# A nanobody against a cyclic nucleotide-binding domain-containing protein

This site on a cyclic nucleotide-binding domain-containing protein poses a mixed chemical problem. A strand offers backbone hydrogen bonds beside hydrophobic side chains, while an adjoining helix and loop carry acids and amides that are costly to bury without partners. All structures and binding outcomes here come from computation, and none from measurement.

Target: MKSGNFIELTFVVKGELQVEFINVEHVSRIMYVDDKPFIGMLGQAYTRQLTETSMQELTECINLENN

Starting nanobody: QVQLQESGGGLVQPGSSLRLSCAASGFKSDYGFFHWVRQAPGKGPEWVSIILANGKYKNYATSVKGRFSISRDNPSKTLYLQMNSLRPEDSAVYYCARSKEIRIKRGHITGAIDYRGQGTQVTVSS

Numbering runs sequentially along each chain, without an antibody scheme. At the start, the binder's CDR3 pairs with the target strand from Ser28 to Tyr32, CDR1 covers that strand's end, and CDR2 faces the helix around target Gln56. Each variant is compared with its parent, the best design so far, and its changes carry forward only if it becomes the new parent.

## The CDR3 strand

I102W, in CDR3, ranks worse than the parent. The isoleucine pairs its backbone with target Ile30 and rests against that side chain, whereas the tryptophan variant cannot be placed reliably. An indole may be too bulky to let the strands meet.

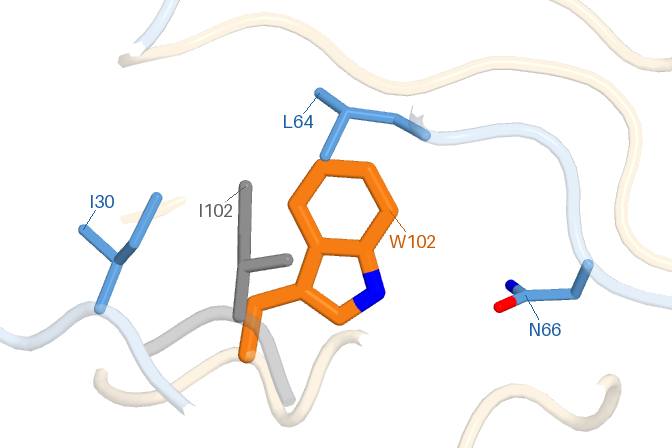
I102W beside target Ile30, Leu64 and Asn66, with the old side chain gray, the new one orange and target residues blue. The close-ups each come from a single predicted structure, whose polar contacts are dashed; the text follows the consensus of the predictions, so the two can differ.

Together, K100L and I102V also score below the parent. The original residues make backbone hydrogen bonds to target Tyr32 and Ile30, respectively, and no dependable pose emerges after the changes. Valine may underfill the space, but its effect cannot be separated from the loss of lysine.

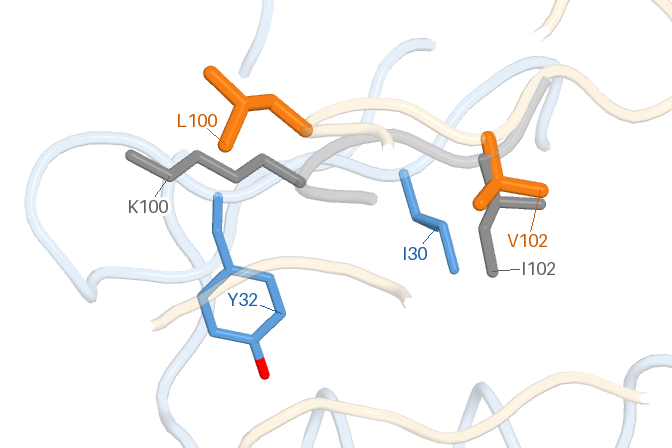
I102V and K100L with target Ile30 and Tyr32.

## CDR2 and the helix

Y57F in CDR2, with R106G in CDR3, ranks about level with the parent. Phenylalanine still lies against target Thr59 but gives up tyrosine's hydrogen bond to that backbone and its contact with target Glu60. Binder Arg106 has no consistent partner, and glycine only grazes target Glu25. Neither the hydroxyl nor the arginine appears essential.

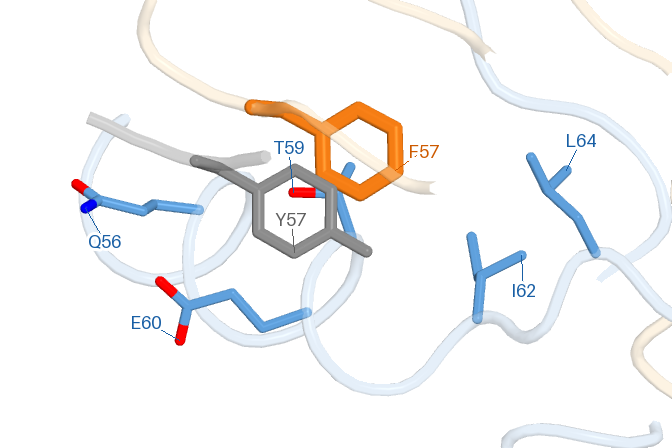
Y57F with target Gln56, Thr59, Glu60, Ile62 and Leu64.

K56S, in CDR2, comes out far ahead in the prediction and becomes the parent. Lysine and serine both merely brush target Gln56, so direct contact explains little. Elsewhere, binder Phe33 reaches target Met55, and binder Asn59 meets target Glu60 and bonds to its backbone, although binder Tyr57 leaves target Thr59. Removing a long, flexible side chain may let the neighbours settle against the helix.

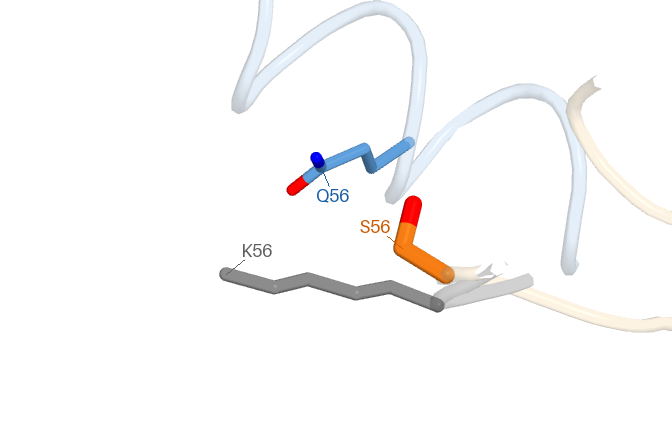
K56S with target Gln56.

## The loops around the strand and helix

Combining Y31M in CDR1 with G107Q in CDR3 is expected to reduce affinity sharply. Methionine keeps tyrosine's contacts with target Tyr32 and Asp35 and adds a backbone hydrogen bond to the latter. Binder position 107, however, switches backbone partners from target Asn63 to Glu65, and the nanobody moves, losing packing at target Met55 and Leu64. Glycine's flexibility may matter here, though neither change is tested alone.

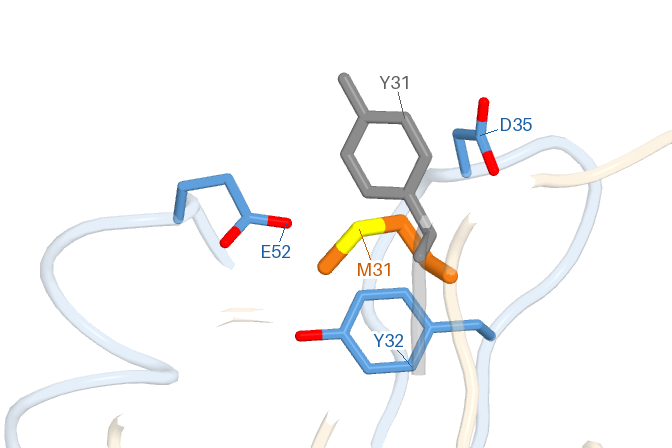
Y31M with target Tyr32, Asp35 and Glu52.

With Y57L in CDR2, the design ranks worse. Tyrosine lies against target Gln56 and Glu60, while leucine meets target Ile62 and Leu64 in a shifted pose. A salt bridge forms between binder Glu101 and target Arg29, but binder Phe33 and Ile50 lose target Met55 and Leu64. An aliphatic side chain seems a poor match for the polar helix face.

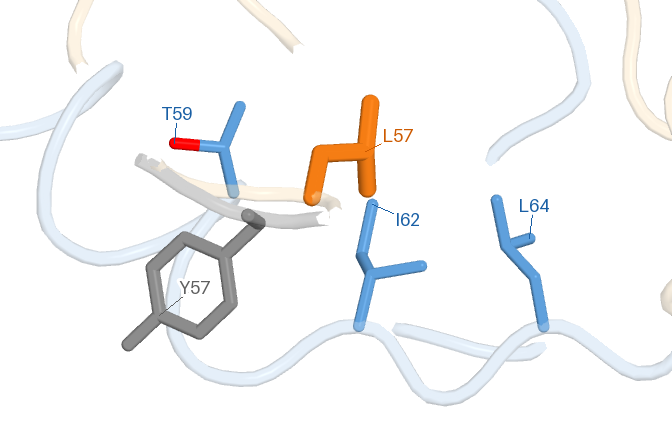
Y57L with target Thr59, Ile62 and Leu64, the old binder laid onto the new pose.

The CDR1 change G32Y scores far below the parent. The binder's glycine just reaches target Tyr32, and the new ring finds no stable partner. The nanobody is displaced, breaking the hydrogen bond from its Ser29 to target Asp35 and losing contacts with target Met55 and Leu64. There is probably no room for a ring in the original arrangement.

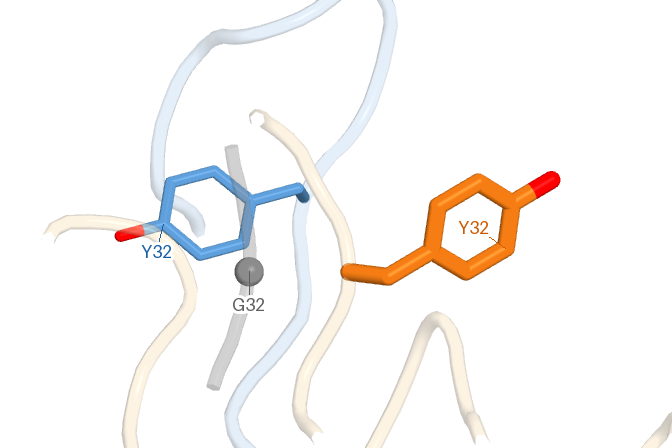
Binder change G32Y with the target's own Tyr32.

Y57R, in CDR2, is expected to enhance affinity and is carried forward. Arginine preserves tyrosine's packing against target Gln56 and Glu60 and adds a salt bridge to that glutamate. Nearby, binder Ser56 now hydrogen-bonds to target Gln56, and binder Leu52 reaches target Tyr32. The gain plausibly comes from giving the acid a polar partner while still covering the helix.

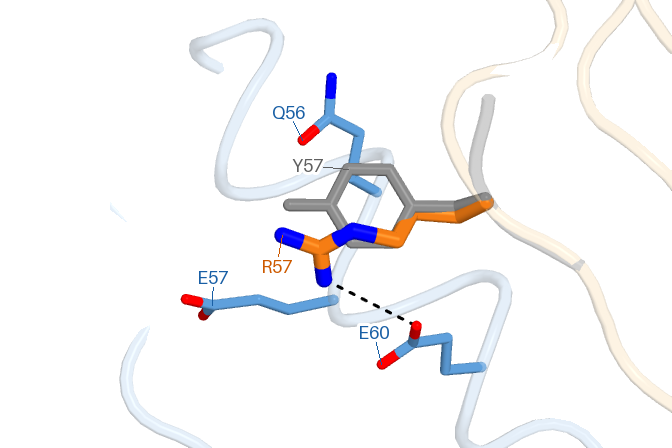
Y57R with target Gln56, Glu57 and Glu60.

## CDR3 along the target's loop and strand

H108Y, in CDR3, falls far behind in the prediction. Histidine sits against target Asn63 and hydrogen-bonds to target Asn67 and the Glu65 backbone. Tyrosine holds none of these, and the pose shifts at the cost of framework contacts with target Glu65 and Asn66. The compact imidazole apparently offers a bonding geometry that the longer phenol cannot copy.

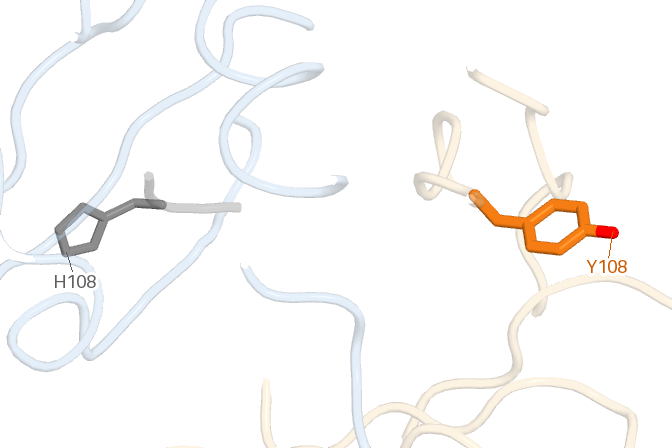
H108Y, the old binder laid onto the new pose, with no target residue close enough to draw.

R103K, also in CDR3, leaves the ranking essentially unchanged. Both side chains only skim target Ser28 and Arg29, so the swap preserves the charge and has little contact to disturb.

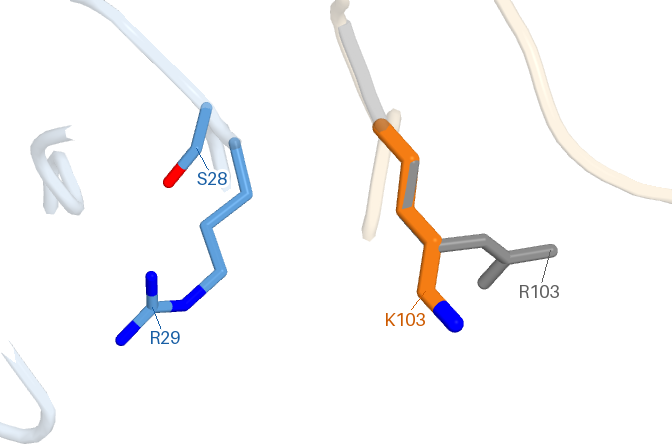
R103K with target Ser28 and Arg29.

## Around target Tyr32 and Ile30

The CDR2 pair I50W and L52Q ranks far worse. Tryptophan keeps isoleucine's contact with target Leu64 and adds Thr59. Where leucine lies against target Tyr32, Gln56 and Thr59, glutamine retains Gln56 and hydrogen-bonds to Tyr32. Meanwhile binder Phe33, Ser56 and Asn59 lose contacts with the helix. Extra bulk, buried polarity or both could be responsible.

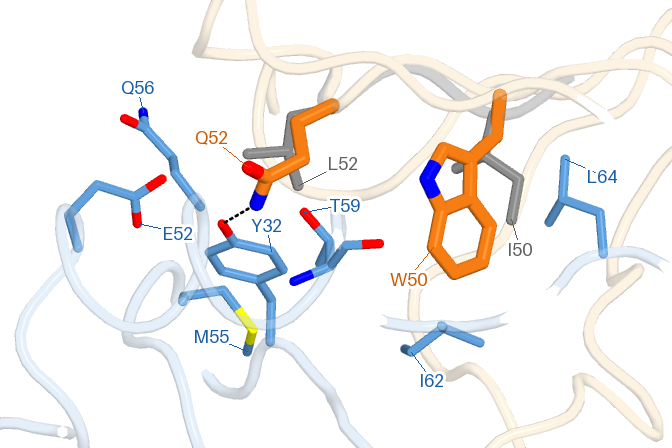
L52Q and I50W with target Tyr32, Glu52, Met55, Gln56, Thr59, Ile62 and Leu64.

In CDR1, Y31K scores on a par with the parent. Lysine lies along target Tyr32 and Asp35 as tyrosine does, suggesting that its methylene chain can stand in for the ring. No salt bridge to the aspartate appears.

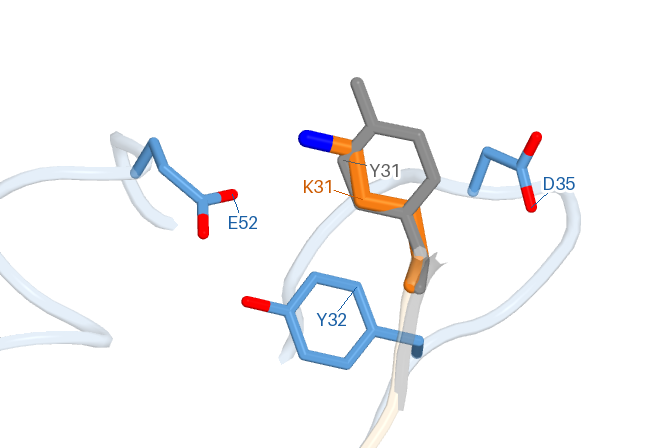
Y31K with target Tyr32, Asp35 and Glu52.

K100Y, in CDR3, is expected to leave affinity much the same. Either residue pairs with target Tyr32 through the backbone, which probably explains why such different side chains serve equally well.

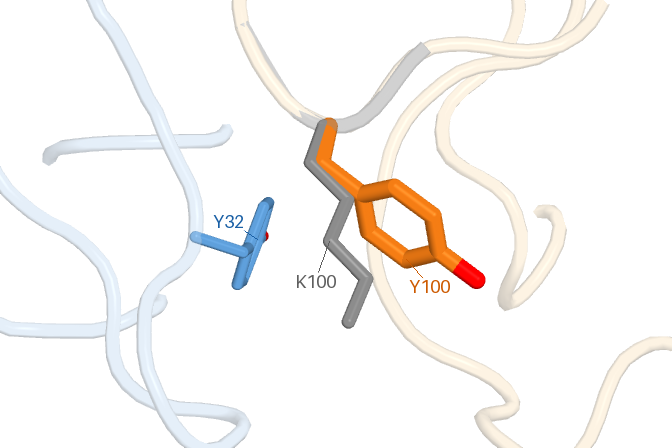
K100Y with target Tyr32.

G32Y in CDR1 plus I102F in CDR3 comes out far behind in the prediction. In the parent, the glycine lightly touches target Tyr32 and the isoleucine pairs with target Ile30, but this variant has no trustworthy pose to compare. G32Y is very costly alone, so the phenylalanine's share is unknown.

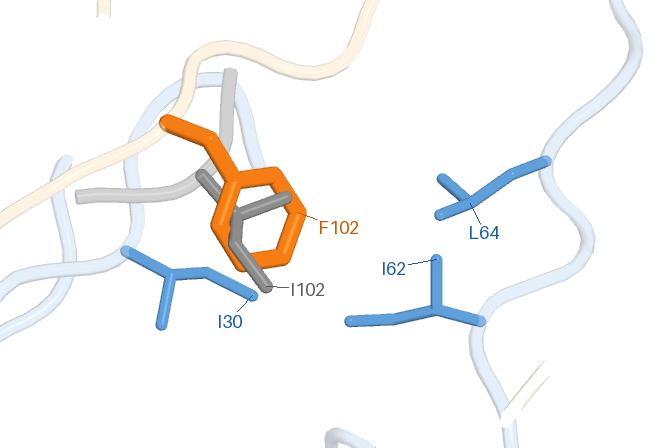
I102F with target Ile30, Ile62 and Leu64.

On its own, I102Q scores far below the parent. Glutamine retains both the backbone bond and the packing with target Ile30, while contacts elsewhere rearrange: binder Leu52 loses target Tyr32 and gains Met55, and binder Ser56 loses its bond to target Gln56. The likely cost is an amide in hydrophobic surroundings. Taken with the tryptophan result, this suggests that both size and polarity matter here.

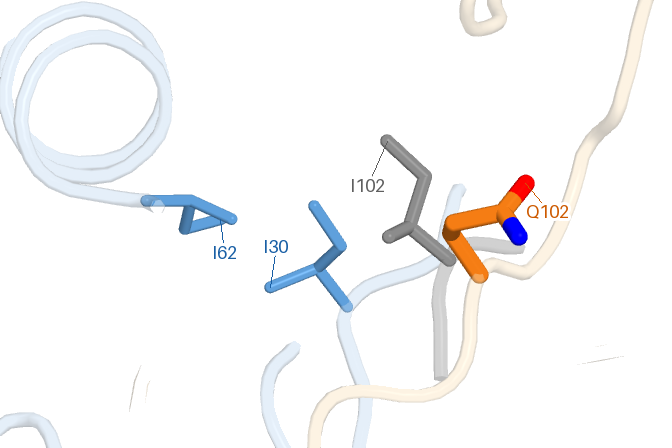
I102Q with target Ile30 and Ile62.

## From the strand across to the helix

F33W with F34Y, both in CDR1, ranks better and becomes the parent. Tryptophan keeps phenylalanine's contacts with target Ile30, Tyr32 and Met55, extends to target Met31 and hydrogen-bonds to target Thr59. Binder Ile102 also regains target Ile62. Neither residue at binder position 34 steadily touches the target, so the broader indole, with its NH donor, is the likelier contributor, although the pair is never separated.

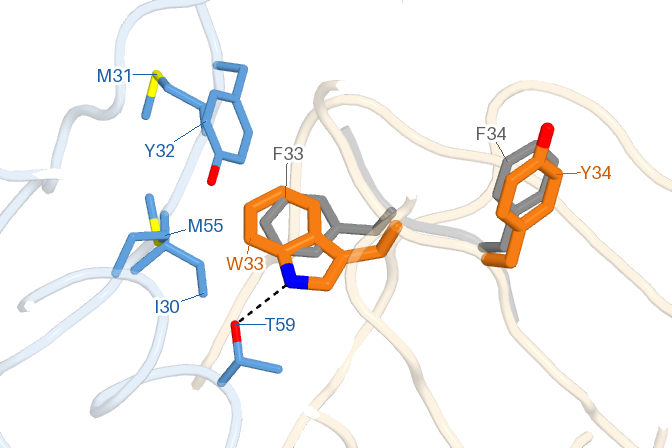
F33W and F34Y with target Ile30, Met31, Tyr32, Met55 and Thr59.

R57N, in CDR2, comes out about even in the prediction, so arginine stays. Asparagine still lies against target Gln56 and Glu60, with a hydrogen bond to the glutamate replacing the salt bridge, while binder Ser56 loses its bond to target Gln56. A polar partner for the acid seems to suffice without a full charge.

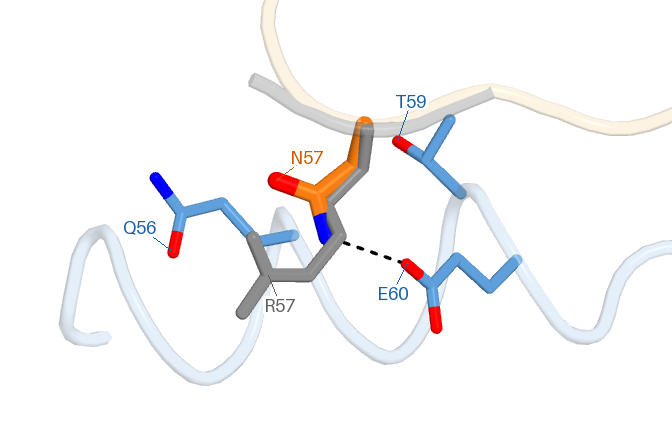
R57N with target Gln56, Thr59 and Glu60.

## The whole interface

The best design overall carries F33W, F34Y, K56S and Y57R. It ranks far better than the start, and its interface is predicted with confidence.

Final nanobody: QVQLQESGGGLVQPGSSLRLSCAASGFKSDYGWYHWVRQAPGKGPEWVSIILANGSRKNYATSVKGRFSISRDNPSKTLYLQMNSLRPEDSAVYYCARSKEIRIKRGHITGAIDYRGQGTQVTVSS

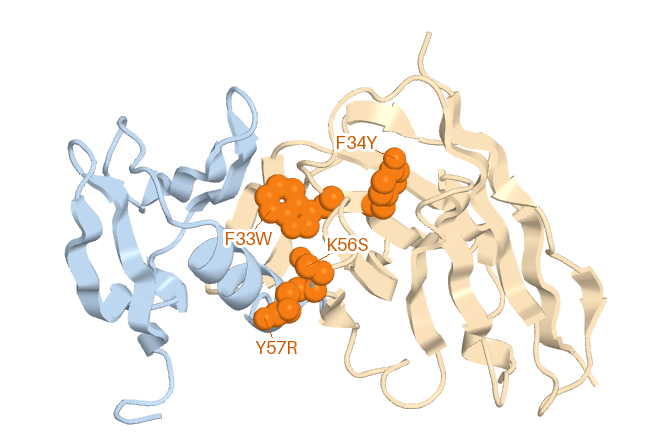
The final complex, with the target pale blue, the binder pale orange and side chains that differ from the start as orange spheres.

The predictions favor a binder whose CDR3 backbone pairs with the target strand through positions 100, 102 and 104, with a medium-sized hydrophobe, Ile102, against target Ile30. They favor a broad aromatic at binder position 33 spanning strand and helix, tested as Trp33 alongside Tyr34. Facing the helix, they prefer a small serine to lysine at binder position 56, and arginine or asparagine at 57 to engage target Glu60.

The modelled interface also favors keeping binder Gly32 and His108 and, on the weaker evidence of paired changes, Ile50, Leu52 and Gly107. Binder positions 31, 100 and 103 allow some latitude. What the predictions discourage in the binder is tyrosine at 32 or 108, leucine at 57, and a very bulky or polar side chain at 102.